The target was a ketosteroid isomerase homolog from Actinomycetes, possibly a single domain of the full protein. Its binding site combined helices, strands and loops, with aromatic and acidic side chains around a pocket.

Target sequence: MTPQQAADRLLAAFAAHDTAGYFACFAGDATFLFHTTPGLLRSRSDYEQLWYGWESDGFRVLSCTSSDQDMRVYGDTAIFTHSVRTIVFSDGAEQTLTERETIVFRHDGDQWLAVHEHLSGDPS

Starting nanobody (VHH): QVQLVESGGGSVQAGGSLRLSCAASGNLRFIEMFGWFRQAPGKEREGVAALSVYDGVTYYADSVKGRFTVSLDNAKNTVYLQMNSLKPEDTALYYCAARLISRWPRPSPFGSYNYWGQGTQVTVSA

Predicted complex (target, then binder):
Amino acid sequence: MTPQQAADRLLAAFAAHDTAGYFACFAGDATFLFHTTPGLLRSRSDYEQLWYGWESDGFRVLSCTSSDQDMRVYGDTAIFTHSVRTIVFSDGAEQTLTERETIVFRHDGDQWLAVHEHLSGDPS
Amino acid sequence: QVQLVESGGGSVQAGGSLRLSCAASGNLRFIEMFGWFRQAPGKEREGVAALSVYDGVTYYADSVKGRFTVSLDNAKNTVYLQMNSLKPEDTALYYCAARLISRWPRPSPFGSYNYWGQGTQVTVSA
């Protein structure tokens, strides 16, 4: 598996709202920093708990389009950056989100797992 | 995984006061807002008051502003609604609710609550 294949798998699972496939792309000790949350999520389990809670209130990812991708490999670490346009169903309506995202992957045996995701708003 | 139990409801004459309590338990780590909602018979449930856990900012419906106060006791994980100058129009089943942090922006303090109590009745007689 290449780092680009790992990114493609993660993006496809997220775009399809494939919850099991999406979280399988992350290491258990992955961390998450979202611009809408007050601090760092310190494990995959923390993010999973939030995701399941959102799902119980009707949250779904309807689409996700990635652009301006950049992958840089530094030994056993890869840094992936891209722009995303995401359509979600939440609060009884669809929302369109334009964001920038960094995902850090770690080489782990025969695969690359995401160990950090940083999500920020798009200034434009 | 979050439980909310309301108490303190009852009957009171117009102009009176009541204090509602909401005991929160379970995994509260990711709760960003507590809110109070009410539903009168034949009407839609409406937001009454809300409180941000992280910065303490409070929000009120126009119909209760100046009369109701929401507060949080972090040590007891208990949310309060102090209701003063009660009117017959305040008669309703009152619910406590809690909202998780979100990955996307939320414009309303009264939207997308994930956990709900069973409610406590408030009846205000003329």
């Amino acid at each position: 598996m290449t780092p680009q294949q790992a990114a493609d798998r993660l993006l496809a699972a997220f775009a399809a709202h494939d919850t099991a496939g999406y979280f399988a792309c992350f290491a258990g000790d992955a961390t998450f920093l979202f611009h809408t949350t007050p601090g760092l999520l310190r494990s995959r389990s923390d993010y999973e708990q939030l995701w399941y809670g959102w799902e119980s209130d009707g949250f779904r990812v309807l689409s996700c389009t990635s652009s301006d991708q950049d992958m840089r490999v530094y030994g056993d670490t890869a840094i992936f950056t891209h722009s995303v346009r995401t359509i979600v169903f939440s609060d009884g309506a669809e929302q369109t989100l334009t964001e920038r995202e960094t995902i850090v992957f770690r080489h782990d045996g025969d695969q690359w797992l995401a160990v950090h995701e940083h999500l920020s708003g798009d200034p434009s | 995984q979050v439980q909310l139990v309301e108490s303190g409801g009852g009957s009171v004459q117009a102009g009176g006061s009541l204090r509602l309590s909401c005991a929160a338990s379970g995994n509260l780590r990711f709760i960003e807002m507590f809110g109070w909602f009410r539903q009168a018979p034949g009407k839609e449930r409406e937001g009454v008051a809300a409180l941000s856990v992280y910065d303490g900012v409070t929000y009120y419906a126009d119909s209760v502003k100046g009369r109701f106060t929401v507060s949080l006791d972090n040590a007891k994980n208990t949310v309060y609604l102090q209701m003063n100058s009660l009117k017959p129009e305040d008669t309703a089943l009152y619910y406590c609710a809690a909202r998780l942090i979100s990955r996307w922006p939320r414009p309303s303090p009264f939207g997308s609550y994930n956990y709900w109590g069973q409610g406590t009745q408030v009846t205000v007689s003329a």

Numbering runs sequentially along each chain, without an antibody scheme. All structures and outcomes were computed, and none was checked by experiment. Each candidate was compared with the parent, the best design up to that point.

## Candidate 1

S102→E and W104→F, both in CDR3, sharply decreased predicted affinity. E102 kept the backbone hydrogen bond to target T36 and added packing on target W54. The smaller F104 lay against target F59, V88 and L97, but lost tryptophan's contact with target W54 and its hydrogen bond to target S90. Neither replacement was tested alone.

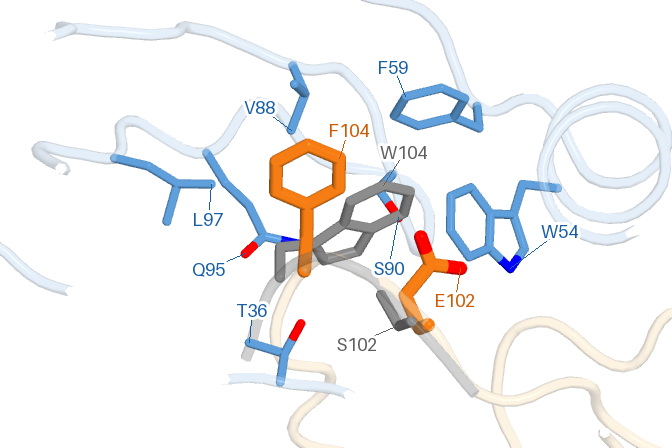
W104→F and S102→E near target T36, W54, F59 and L97, with old side chains gray, new ones orange and target residues blue. The close-ups each come from a single predicted structure, whose polar contacts are dashed; only those that persist from model to model count as bonds in the text.

## Candidate 2

With Y54→R in CDR2 and S102→R and G111→P in CDR3, the nanobody underperformed in silico. The binder's tyrosine had rested on target P38, which arginine only grazed. R102 gained contact with target W54, and P111 with target D91. Losing a favorable ring-on-proline contact may have outweighed these additions.

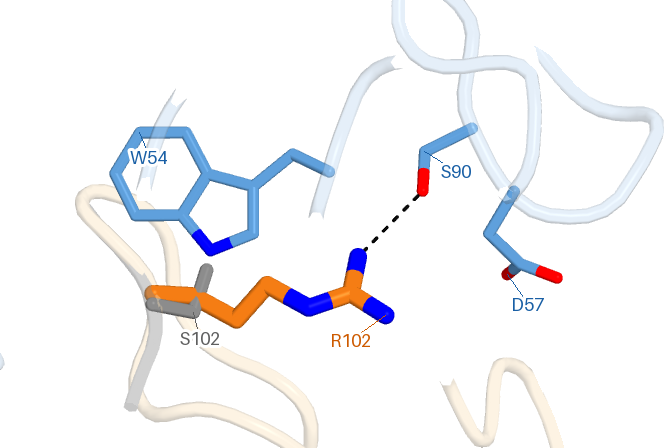
S102→R with target W54, D57 and S90.

## Candidate 3

P107→R in CDR3 increased predicted affinity. Proline had made no consistent contact, whereas arginine packed against target D91 and A93 and formed backbone-mediated hydrogen bonds with D91. Binder P105 also gained a backbone hydrogen bond to target Q95. Removing proline frees a backbone NH and relaxes the loop, which may have helped it settle against the target. This became the parent.

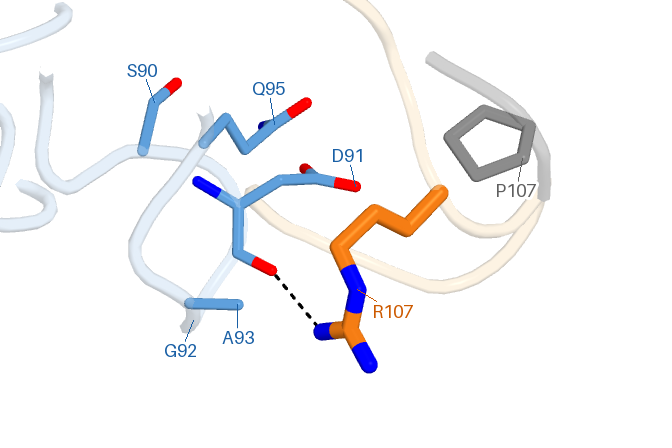
P107→R beside target D91, A93 and Q95.

## Candidate 4

The combination of Y54→W in CDR2 with S102→Q and S108→R in CDR3 was expected to be a much weaker binder. The new tryptophan still covered target P38, Q102 reached target W54, and position 108 remained at the fringe of target D91. Elsewhere, binder I101 left target P38 and binder P105 left target Q95, suggesting that the larger side chains shifted the loop.

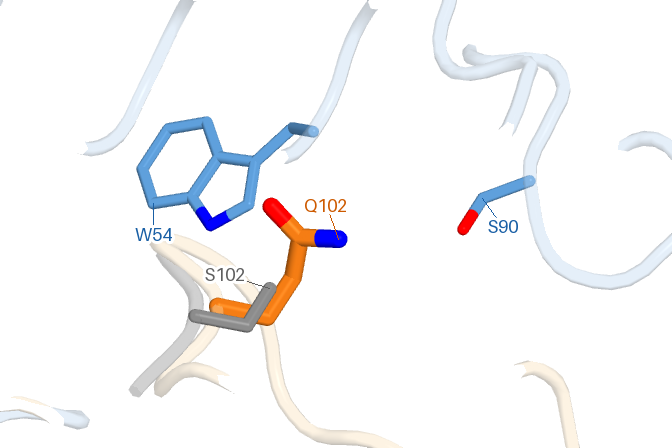
S102→Q with target W54 and S90.

## Candidate 5

For R29→Q in CDR1 plus L100→D and S102→R in CDR3, the predicted effect was strongly negative. No reliable pose emerged, so the new contacts were unknown. The replacements removed R29's salt bridge to target D46 and put a carboxylate where leucine had packed on target L50 and G53. Either could plausibly have been costly.

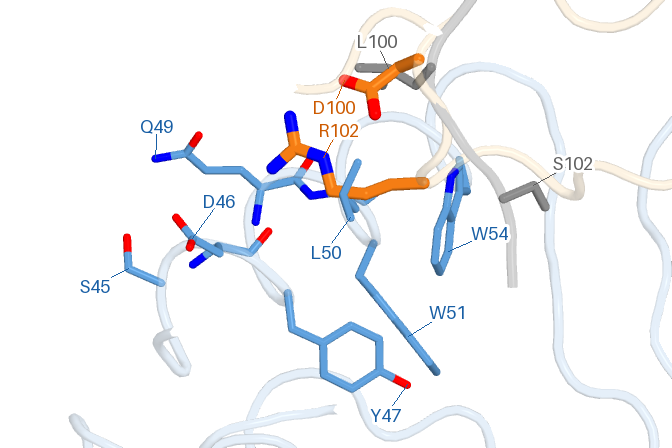
S102→R and L100→D, overlaid on the parent's pose, near target D46, L50 and W54.

## Candidate 6

Predicted affinity fell steeply with I101→K, S108→N and S112→L, all in CDR3. K101 still touched target T37 and L50, but traded packing on target P38 for a hydrogen bond to its backbone. L112 gave up serine's side-chain hydrogen bonds to target D57 and D91, while N108 made no stable contact. Binder R106 also lost its salt bridge to target D91. A charge on a greasy patch and a leucine among acids both looked ill-suited.

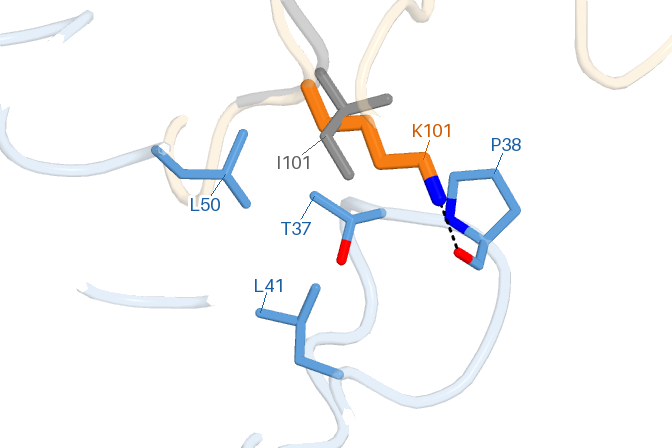
I101→K among target T37, P38, L41 and L50.

## Candidate 7

R103→L, in CDR3, underperformed by a wide margin in silico. Arginine had reached into the pocket, packing on target F14, F34, W54 and L119, hydrogen bonding to Y22 and Y47, and pairing with E117. Leucine touched target F34, Y47 and W54 but made no polar contacts. The pocket apparently needed a charged tip as well as a hydrocarbon stem.

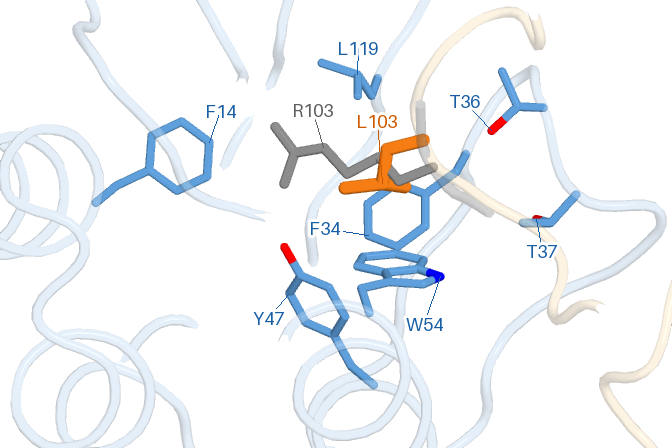
R103→L with target F14, F34, Y47, W54 and L119.

## Candidate 8

The CDR3 replacements R103→Y and G111→N had a negative predicted effect. Tyrosine packed broadly in the pocket and hydrogen bonded to target H35 and E99, but lacked arginine's links to target Y22, Y47 and E117. N111, like glycine, only brushed target D91. The alternative hydrogen bonds seemed unable to make up for the missing salt bridge.

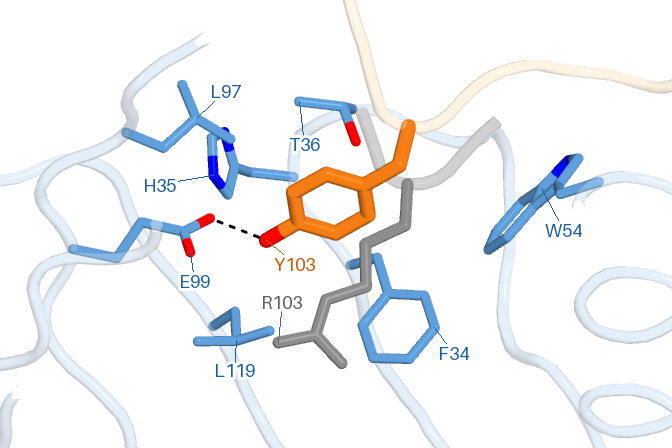
R103→Y among target F34, H35, W54 and E99.

## Candidate 9

Carrying S102→K and R103→K in CDR3, this candidate was expected to be a weaker binder. K103 preserved the links to target E117 and Y47 but lost those to F14 and Y22. K102 exchanged the backbone hydrogen bond to target T36 for salt bridges with D57 and D91. Charge alone may have been insufficient, since lysine cannot spread hydrogen bonds as widely as arginine.

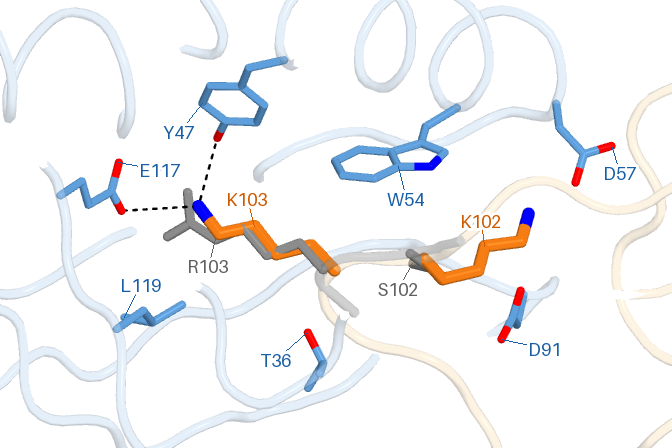
R103→K and S102→K with target Y47, D57, D91 and E117.

## Candidate 10

R107→L and G111→L, both in CDR3, together outperformed the parent in silico. L107 kept the backbone hydrogen bond and packing at target D91, and leaned on target Q95 instead of A93. L111 packed on target D91, which glycine had hardly reached. A closer fit around this target loop was a plausible cause, and both leucines were carried forward.

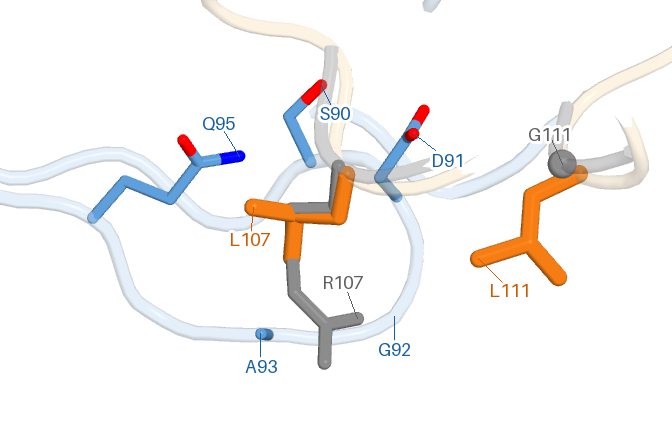
R107→L and G111→L around target D91, A93 and Q95.

## Candidate 11

Predicted affinity decreased with L107→Q in CDR3. Glutamine retained leucine's contacts with target D91 and Q95 and even added a hydrogen bond to Q95. The contacts did not explain the decline.

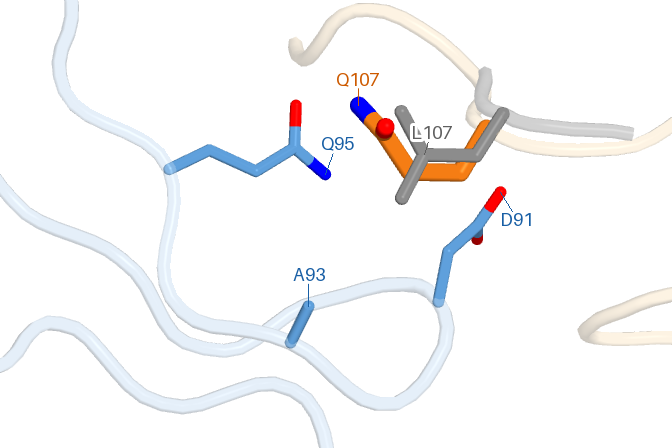
L107→Q next to target D91, A93 and Q95.

## Candidate 12

The predicted effect of R103→Q in CDR3 was large and negative. Glutamine kept the backbone hydrogen bond to target T36 and packing on F34 and W54, but made no contact with Y22, Y47 or E117. Shorter and neutral, it presumably could not satisfy the pocket's polar groups.

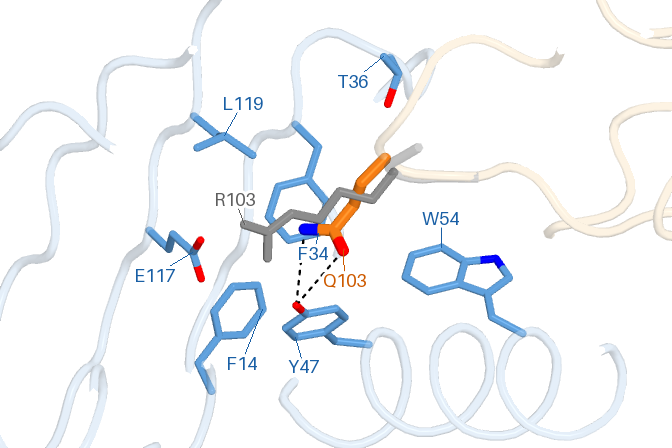
R103→Q with target F34, T36, Y47, W54 and E117.

## Candidate 13

With W104→I, Y113→M and N114→H in CDR3, the nanobody was expected to be a stronger binder. I104 kept only the contacts with target F59, V88 and L97, while binder L100 and S102 took up packing on target W54. H114 replaced asparagine's hydrogen bond to the backbone of target G53 with packing on G53 and D57 and a hydrogen bond to D57. Position 113 remained peripheral. The gain could not be assigned to one replacement, and all three entered the parent.

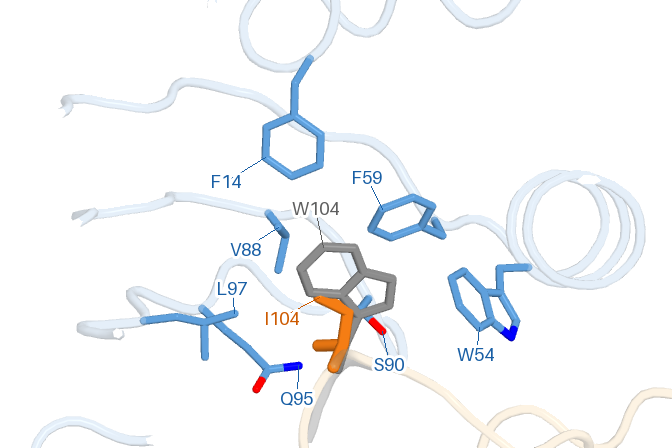
W104→I near target W54, F59, V88 and L97.

## Candidate 14

S108→G in CDR3 left predicted affinity essentially unchanged. Both residues only skimmed target D91, so the serine side chain probably contributed little. The parent was retained.

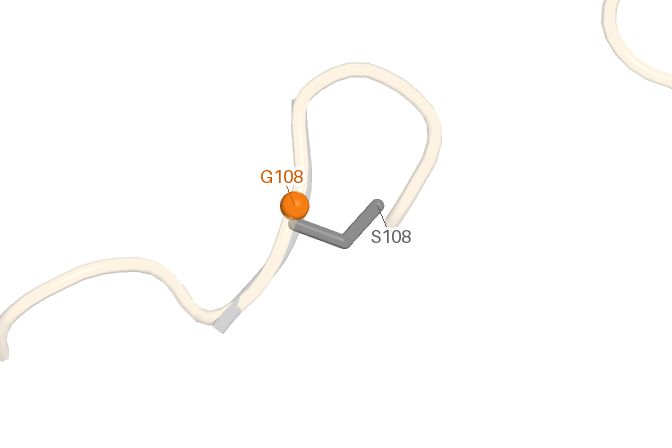
S108→G, with no target residue close enough to be drawn.

## Candidate 15

L107→K in CDR3 caused a large drop in predicted affinity. Lysine kept the backbone hydrogen bond to target D91 and contact with target Q95, but neither packed on D91 nor formed a salt bridge with it. Binder H114 also lost its hold on target G53 and its hydrogen bond to D57. Since arginine had been accommodated here, the cause may have been poorer loop seating rather than charge itself.

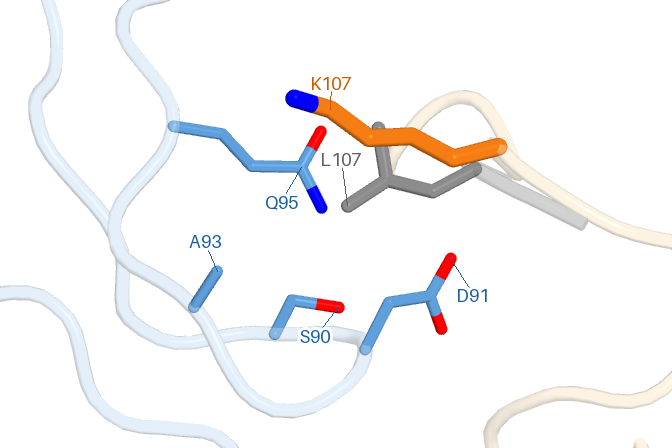
L107→K beside target D91, A93 and Q95.

## What the predictions favored

Candidate 13 was the best design overall and was predicted to bind far more strongly than the start, with a confidently modelled interface. It carried W104→I, P107→L, G111→L, Y113→M and N114→H.

Final sequence: QVQLVESGGGSVQAGGSLRLSCAASGNLRFIEMFGWFRQAPGKEREGVAALSVYDGVTYYADSVKGRFTVSLDNAKNTVYLQMNSLKPEDTALYYCAARLISRIPRLSPFLSMHYWGQGTQVTVSA

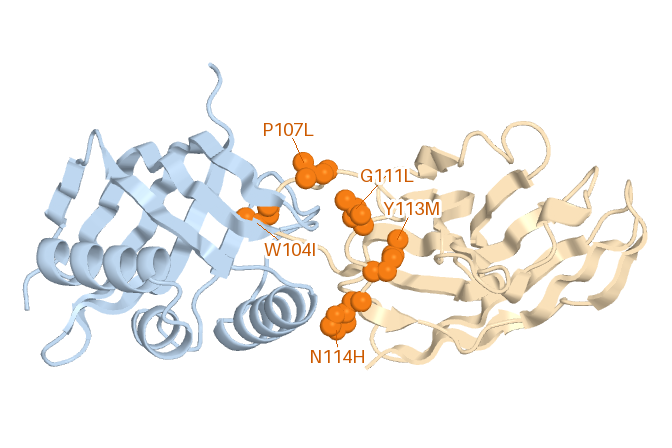
The final complex, with the target pale blue, the binder pale orange and side chains that differ from the start as orange spheres.

The predictions favored an interface carried by CDR3, with arginine at binder position 103 joining aromatic packing to polar contacts with target Y22, Y47 and E117. Around it, they favored hydrophobic side chains: L100 and I101 on target L50, I104 on target F59, V88 and L97, and leucines at 107 and 111 against the target's D91 loop. At the rim, the best design used R29 for target D46, Y54 for target P38, R106 and S112 for target D91, and H114 for target D57.

The clearest things to avoid were replacing R103 and putting glutamine or lysine at 107. Larger residues at 102 and charges at 100 or 101 also appeared only in candidates with lower predicted affinity, although always alongside other replacements.